# Side-chain requirements for a minibinder against Homeodomain-only protein

The target is Homeodomain-only protein: MATEKSVIPTEEQLEILEYHFCKVNKHPDPTTLCLIAAETGLSEEQTLKWFKQRLAEWRKSEGLPSESGSVRD

The starting design is an 82-residue minibinder: SLFSLKEVLMRITAKLGERLGLEESTLRYIRSIIEEYLSKGDVDGLIEAFEKKYEEVKKINPDSAELDSGLIWLIKLRKAKQ

Here is the predicted structure of the unmutated complex.
Amino acid sequence: MATEKSVIPTEEQLEILEYHFCKVNKHPDPTTLCLIAAETGLSEEQTLKWFKQRLAEWRKSEGLPSESGSVRD
Amino acid sequence: SLFSLKEVLMRITAKLGERLGLEESTLRYIRSIIEEYLSKGDVDGLIEAFEKKYEEVKKINPDSAELDSGLIWLIKLRKAKQ
């Protein structure tokens, strides 16, 4: 049983999460996370972890630095 | 869809309402609006009702207005997805 640290979203949950990521906000604030969590049935913690991972993947695919990576001056 | 629109809105009302410290009378009123409009399938009317409520309360009870705006936002996103 998952301990709330991470969970693999179902296909339906992923569709909702991807819509929000791609069309709405890649870095949702806590209020928005609450709304998305309610829509998916995930916890806010699970939702936040998904968005953090998804943003890192998106930055990598776009050739952008990670949040903890280098800064170009 | 994973949950009905009504189920999602009721869950948001409970969770975000608790986070914002809203009184039970306010939450009951919000739930009654959701029930009234969705029993008729009137999603556009539901949006308008919460937009009106938002404008009426935003200066008096900004926490209630924050919940109203969250509900409006999700209803519009759900409608746009159809």
């Amino acid at each position: 049983m998952a301990t709330e640290k991470s969970v693999i979203p179902t296909e339906e949950q992923l569709e909702i999460l991807e819509y929000h990521f791609c069309k709405v906000n890649k870095h949702p604030d806590p209020t928005t996370l609450c709304l998305i969590a309610a829509e998916t049935g995930l916890s806010e913690e699970q939702t936040l972890k998904w968005f953090k991972q998804r943003l890192a993947e998106w930055r990598k695919s776009e050739g952008l630095p990670s949040e903890s990576g280098s800064v170009r001056d | 869809s994973l949950f009905s629109l009504k189920e999602v809105l009721m869950r948001i009302t409970a969770k975000l309402g608790e986070r914002l410290g809203l009184e039970e009378s306010t939450l009951r009123y919000i739930r009654s609006i959701i029930e009234e409009y969705l029993s008729k399938g009137d999603v556009d009317g539901l949006i308008e009702a919460f937009e009106k409520k938002y404008e009426e309360v935003k200066k008096i009870n900004p926490d209630s207005a924050e919940l109203d705006s969250g509900l409006i936002w999700l209803i519009k996103l759900r409608k746009a997805k159809q």

The site is largely helical. At its centre, target Cys34, Leu35, Ala37 and Ala38 form a nonpolar patch facing binder helix 1, with target Pro30, Thr31 and Glu44 nearby. Binder helix 4 reaches target Tyr19, His20 and Val24, and both helices meet target Glu39. The binder's N-terminal loop lies against target Glu12, Gln13, Thr40 and Gly41. All structures and binding effects described here are computed, and experiments might show otherwise.

## The central helical face and its border

In the first round, p.Lys15Met comes out far ahead in the prediction. Lys15, on binder helix 1, only grazes target Cys34, whereas methionine settles against Cys34, Ala37 and Ala38. A flexible, uncharged side chain probably suits this nonpolar patch better, even though binder Arg19 loses its hydrogen bond to the target Pro30 backbone. Met15 enters the working design.

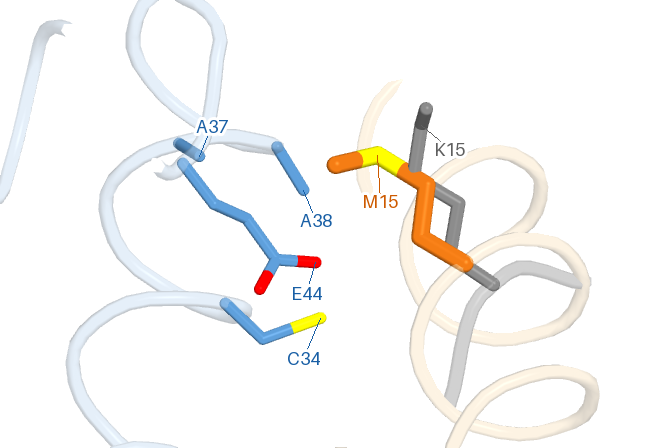
The p.Lys15Met site, with the old side chain in gray, the new one in orange, and target Cys34, Ala37, Ala38 and Glu44 in blue. Each close-up shows one of several predicted models, with close polar atoms joined by dashes; the text goes by what most predictions agree on, which may be fewer bonds.

The pair p.Arg19Trp + p.Glu66His is predicted to be severely damaging. In the working design, Arg19 on helix 1 forms a salt bridge with target Glu44, and Glu66 on helix 4 hydrogen-bonds to target Thr31. The variant cannot be placed reliably on the target, and neither mutation can be singled out as the cause.

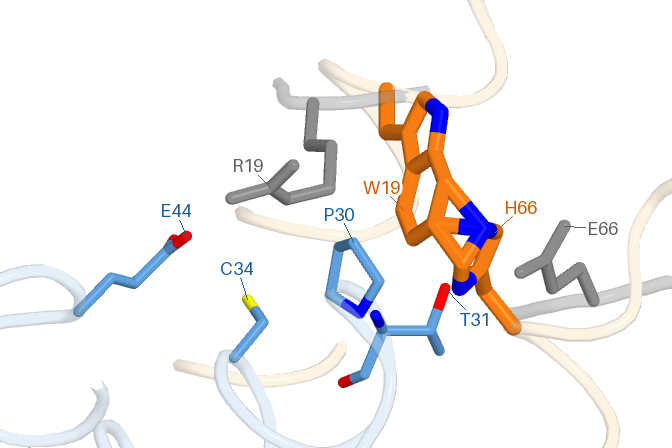
The p.Arg19Trp + p.Glu66His variant overlaid on the earlier pose, with target Pro30, Thr31, Cys34 and Glu44.

On helix 4, p.Gly70Ala comes out behind in the prediction. The added methyl group rests on target Leu35, which glycine hardly reaches, but binder Met15 loses target Ala38. Other contacts form, so the cause is unclear, although the extra bulk may shift how the helices sit.

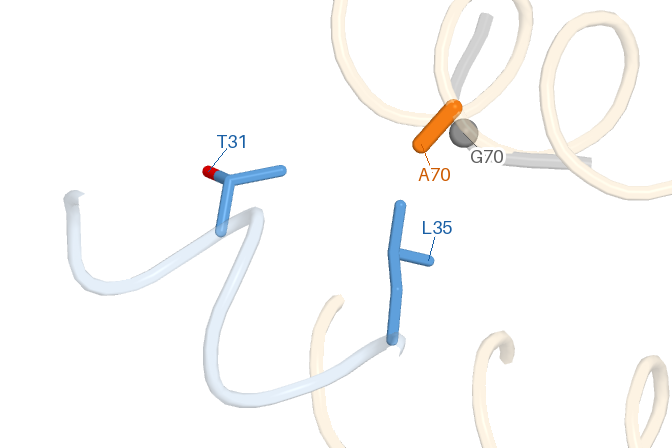
The p.Gly70Ala site beside target Thr31 and Leu35.

The helix 1 mutation p.Ile12Met also falls behind in the prediction. Isoleucine touches target Leu35 and Ala38, while methionine touches Cys34 and Leu35. On helix 4, Trp73 parts from target His20 and Leu77 from target Tyr19, suggesting that a longer side chain here disturbs the neighbouring helix's fit.

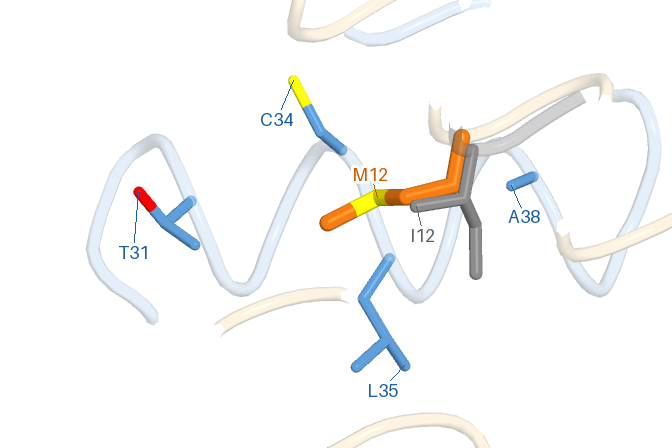
The p.Ile12Met site with target Thr31, Cys34, Leu35 and Ala38.

With p.Arg19Met, the predicted damage is large. Methionine cannot maintain the salt bridge to target Glu44, and no dependable binding arrangement emerges. It presumably offers nothing at this border that makes up for the lost interaction.

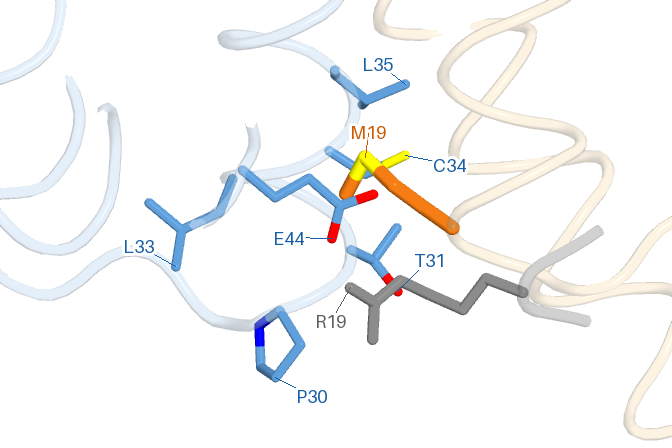
The p.Arg19Met variant overlaid on the earlier pose, with target Pro30, Thr31, Leu33, Cys34, Leu35 and Glu44.

## The N-terminal loop and the helices beside it

The next round, p.Phe3Val, comes out far behind in the prediction. Binder Phe3 lies on target Gly41, whose lack of a side chain leaves the backbone accessible to a flat ring. Valine merely brushes target Glu39, and binder Leu2 loses target Thr40. The short, branched side chain seems unable to cover the same surface.

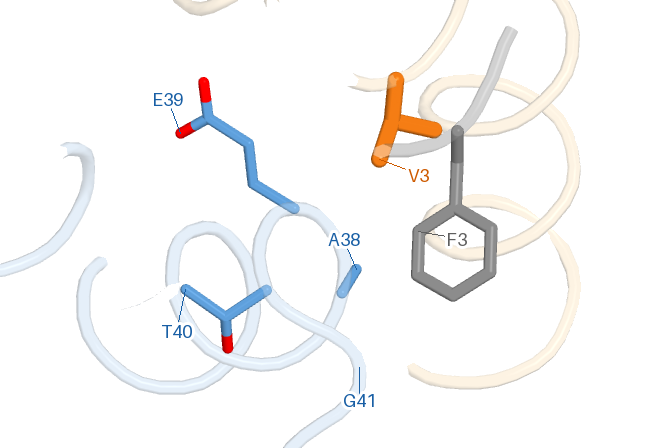
The p.Phe3Val site with target Ala38, Glu39, Thr40 and Gly41.

At the same position, p.Phe3His is predicted to be strongly damaging too. Packing on target Gly41 gives way to glancing contacts along Ala38 to Gly41. A ring alone is apparently insufficient, perhaps because imidazole is smaller and more polar.

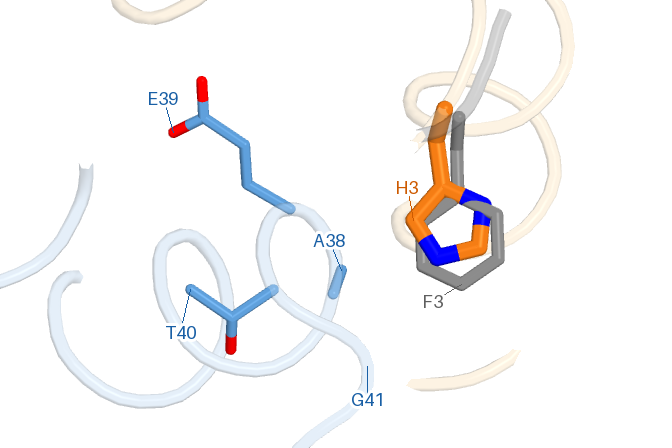
The p.Phe3His site with target Ala38, Glu39, Thr40 and Gly41.

Combining p.Leu2Asn + p.Val8Met leaves the design far behind in the prediction. Loop residue Leu2 ordinarily rests on target Thr40, and Val8 of helix 1 on target Glu39, but the variant has no trustworthy placement. Lost hydrophobicity in the loop, added length on the helix, or both could be responsible.

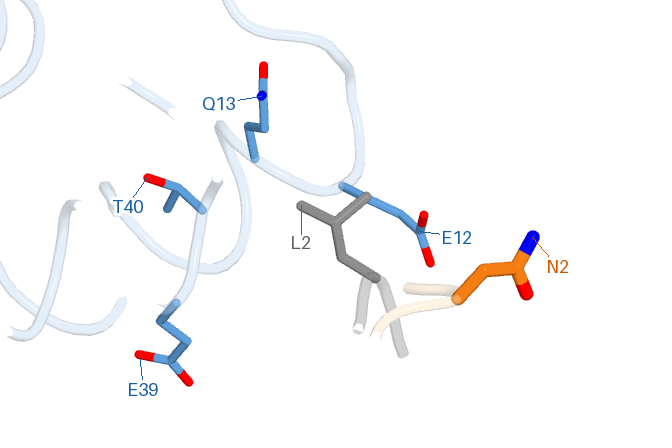
The p.Leu2Asn site, with the variant overlaid on the earlier pose beside target Glu12, Gln13, Glu39 and Thr40.

For p.Leu16Phe + p.Glu66Phe, the prediction is again severely damaging. Binder Leu16 on helix 1 contacts target Thr31 and Cys34, and binder Glu66 hydrogen-bonds to that same threonine. Two rings might crowd this spot, but the modelled complex is too uncertain to tell.

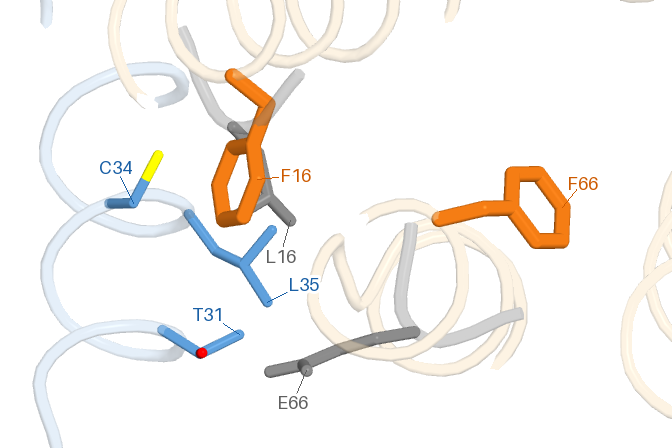
The p.Leu16Phe + p.Glu66Phe sites with target Thr31, Cys34 and Leu35.

## Helix 4 and the surfaces opposite it

Near the binder's C-terminus, p.Lys81Arg is predicted to be advantageous. Lysine scarcely reaches target Ile16 and Glu39, whereas arginine lies against target Tyr19 and forms a salt bridge with Glu39. Its broad, charged guanidinium group plausibly suits a place between an aromatic ring and a carboxylate. Binder Arg78 also gains a salt bridge to target Glu39. Arg81 joins Met15 in the working design.

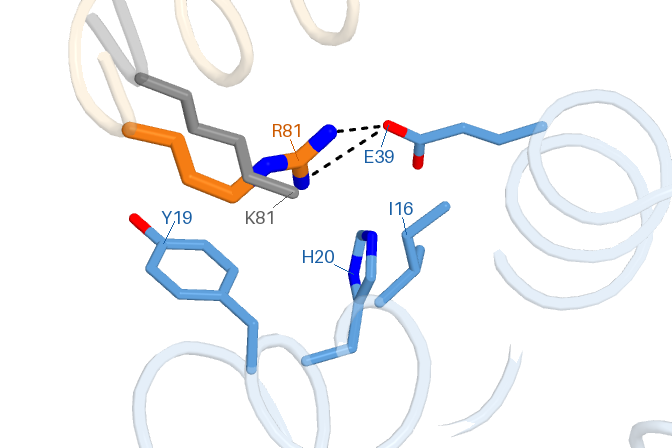
The p.Lys81Arg site with target Ile16, Tyr19, His20 and Glu39.

One helical turn away, p.Leu77Phe comes out far behind in the prediction. Leucine contacts target Tyr19 and Val24; phenylalanine keeps Tyr19 but trades Val24 for His20 and Glu39. Binder Met15 loses target Ala37 and binder Trp73 loses target Thr32, so the ring may be accommodated at the expense of packing elsewhere.

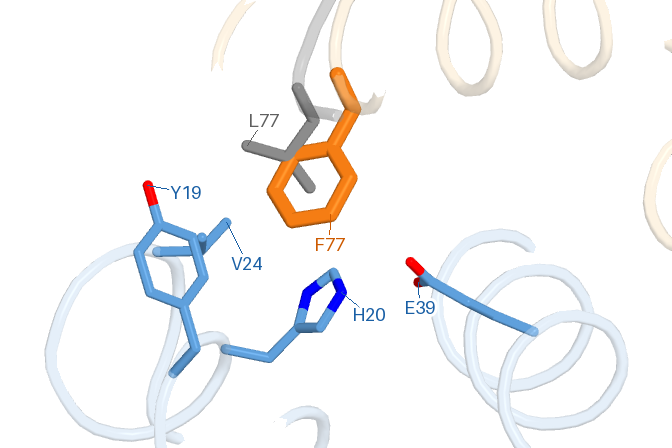
The p.Leu77Phe site with target Tyr19, His20, Val24 and Glu39.

The pair p.Ile12Ala + p.Leu77Val comes out ahead in the prediction. Both smaller side chains retain only faint contact, Ala12 with target Leu35 and Ala38, and Val77 with target Tyr19, His20 and Val24. Meanwhile, binder Leu16 and Leu74 gain target Leu35, and binder Phe3 exchanges target Glu39 for Thr40, although binder Met15 loses target Cys34. Less bulk may let the neighbours settle more closely, but the two effects are not separated. Both mutations pass into the working design.

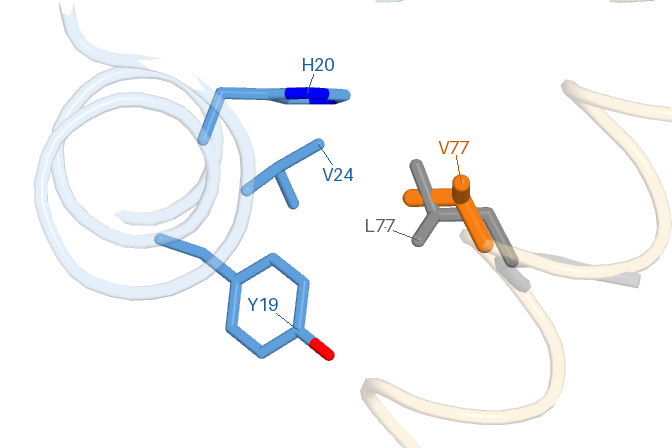
The p.Leu77Val site with target Tyr19, His20 and Val24.

The mutation p.Trp73Leu is predicted to be tolerated, with no clear gain. Tryptophan spans target His20, Thr32 and Leu35, while leucine only skims the surface. New contacts, including binder Val77 with target His20 and a backbone hydrogen bond from binder Leu2 to target Glu12, may compensate. The working design keeps Trp73.

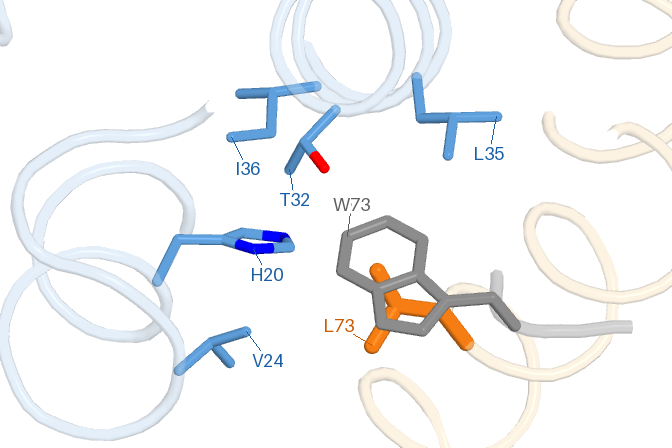
The p.Trp73Leu site with target His20, Val24, Thr32, Leu35 and Ile36.

With p.Glu66Ser, the design comes out about level in the prediction. Serine gives up the hydrogen bond to target Thr31 and makes no lasting target contact, which suggests that the bond contributes little here. Glu66 is retained.

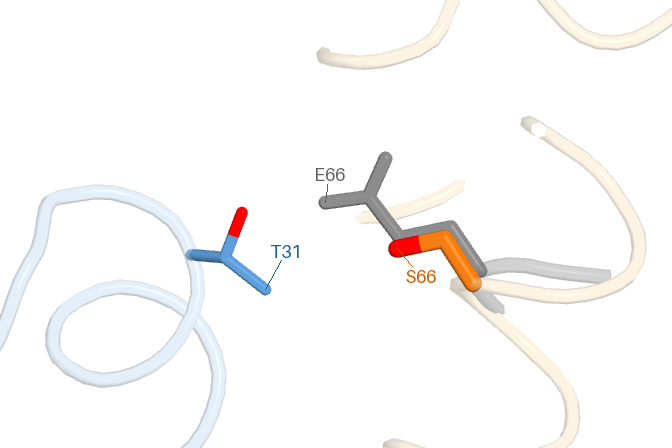
The p.Glu66Ser site beside target Thr31.

## Around the rim of the interface

In the binder's loop, p.Phe3Tyr is predicted to be neutral and is not adopted. Tyrosine covers target Thr40 and Gly41 just as phenylalanine does. Taken with valine and histidine, this points to the six-membered aromatic ring as the useful feature.

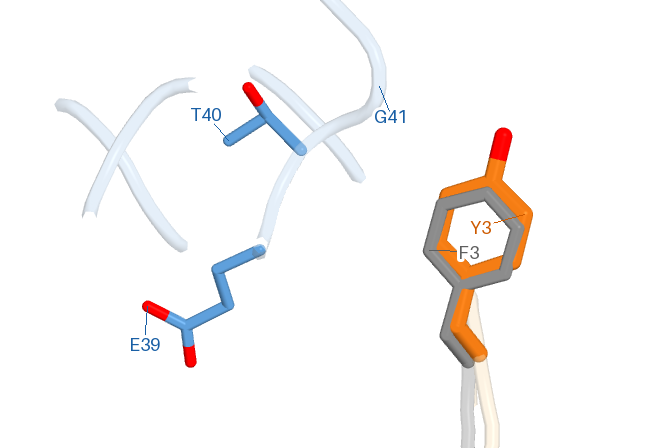
The p.Phe3Tyr site with target Glu39, Thr40 and Gly41.

On helix 4, p.Ala80Lys is likewise tolerated in the prediction, without advantage. Neither side chain does more than graze target Tyr19, so added length and charge probably matter little. Ala80 stays.

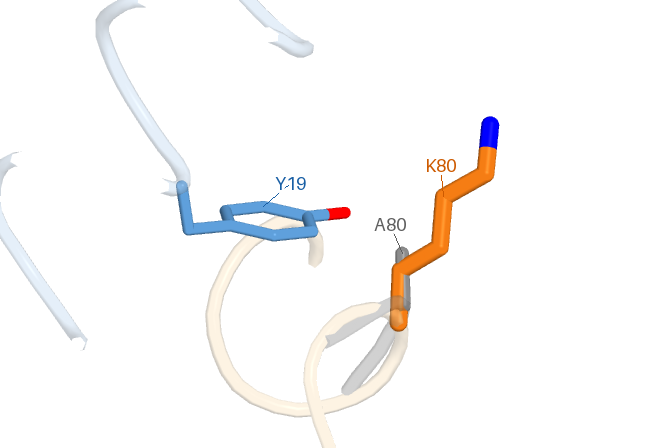
The p.Ala80Lys site beside target Tyr19.

The round pairing p.Val8Phe + p.Arg81His comes out far behind in the prediction. Binder Phe8 still contacts target Glu39, as valine does. Binder His81 keeps target Tyr19 and gains Glu15, but loses Ile16 and the Glu39 salt bridge. Binder Leu2, Phe3 and Arg11 also shed contacts. Either the missing charge or the added bulk could account for the decline.

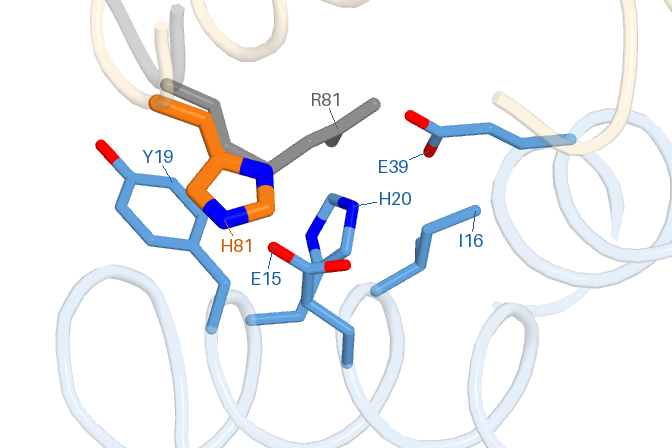
The p.Arg81His site with target Glu15, Ile16, Tyr19, His20 and Glu39.

On helix 1, p.Arg19Phe comes out about even in the prediction. The salt bridge to target Glu44 disappears, and the ring instead rests on target Pro30. Aromatic packing against proline may compensate in a way methionine does not. However, methionine and tryptophan were tried in an earlier working design, the latter alongside another mutation, so the comparison is imperfect. Arg19 remains.

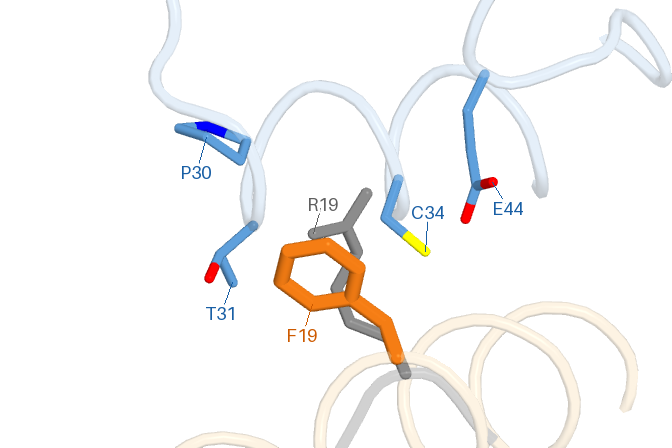
The p.Arg19Phe site with target Pro30, Thr31, Cys34 and Glu44.

## The interface as a whole

The best design of the series carries p.Ile12Ala + p.Lys15Met + p.Leu77Val + p.Lys81Arg. It comes out far ahead of the start in the prediction, and its interface is modelled with confidence.

Its sequence is: SLFSLKEVLMRATAMLGERLGLEESTLRYIRSIIEEYLSKGDVDGLIEAFEKKYEEVKKINPDSAELDSGLIWLIKVRKARQ

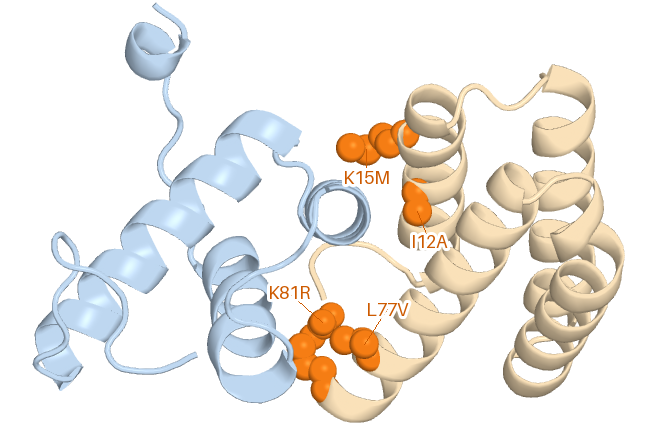
The whole final complex, with the target in pale blue, the binder in pale orange, and side chains that differ from the start as orange spheres.

The predictions favor nonpolar cover for the target's central helix, with binder Met15 over target Ala37 and Ala38, and binder Leu16 and Leu74 around target Leu35. They also favor arginine at binder position 81, between target Tyr19 and Glu39, and phenylalanine or tyrosine at position 3, over target Thr40 and Gly41. Binder position 19 accepts arginine paired with target Glu44 or phenylalanine against target Pro30. Binder Leu2, Val8 and Arg11 add contacts whose individual worth is untested, while positions 66, 73 and 80 each tolerate a quite different side chain.

The predictions argue against valine or histidine at binder position 3, methionine at 19, and even a methyl group at Gly70. At positions 12 and 77, they favor the small pair of alanine and valine, and disfavor methionine at 12 or phenylalanine at 77, where more length or bulk appears to cost packing elsewhere.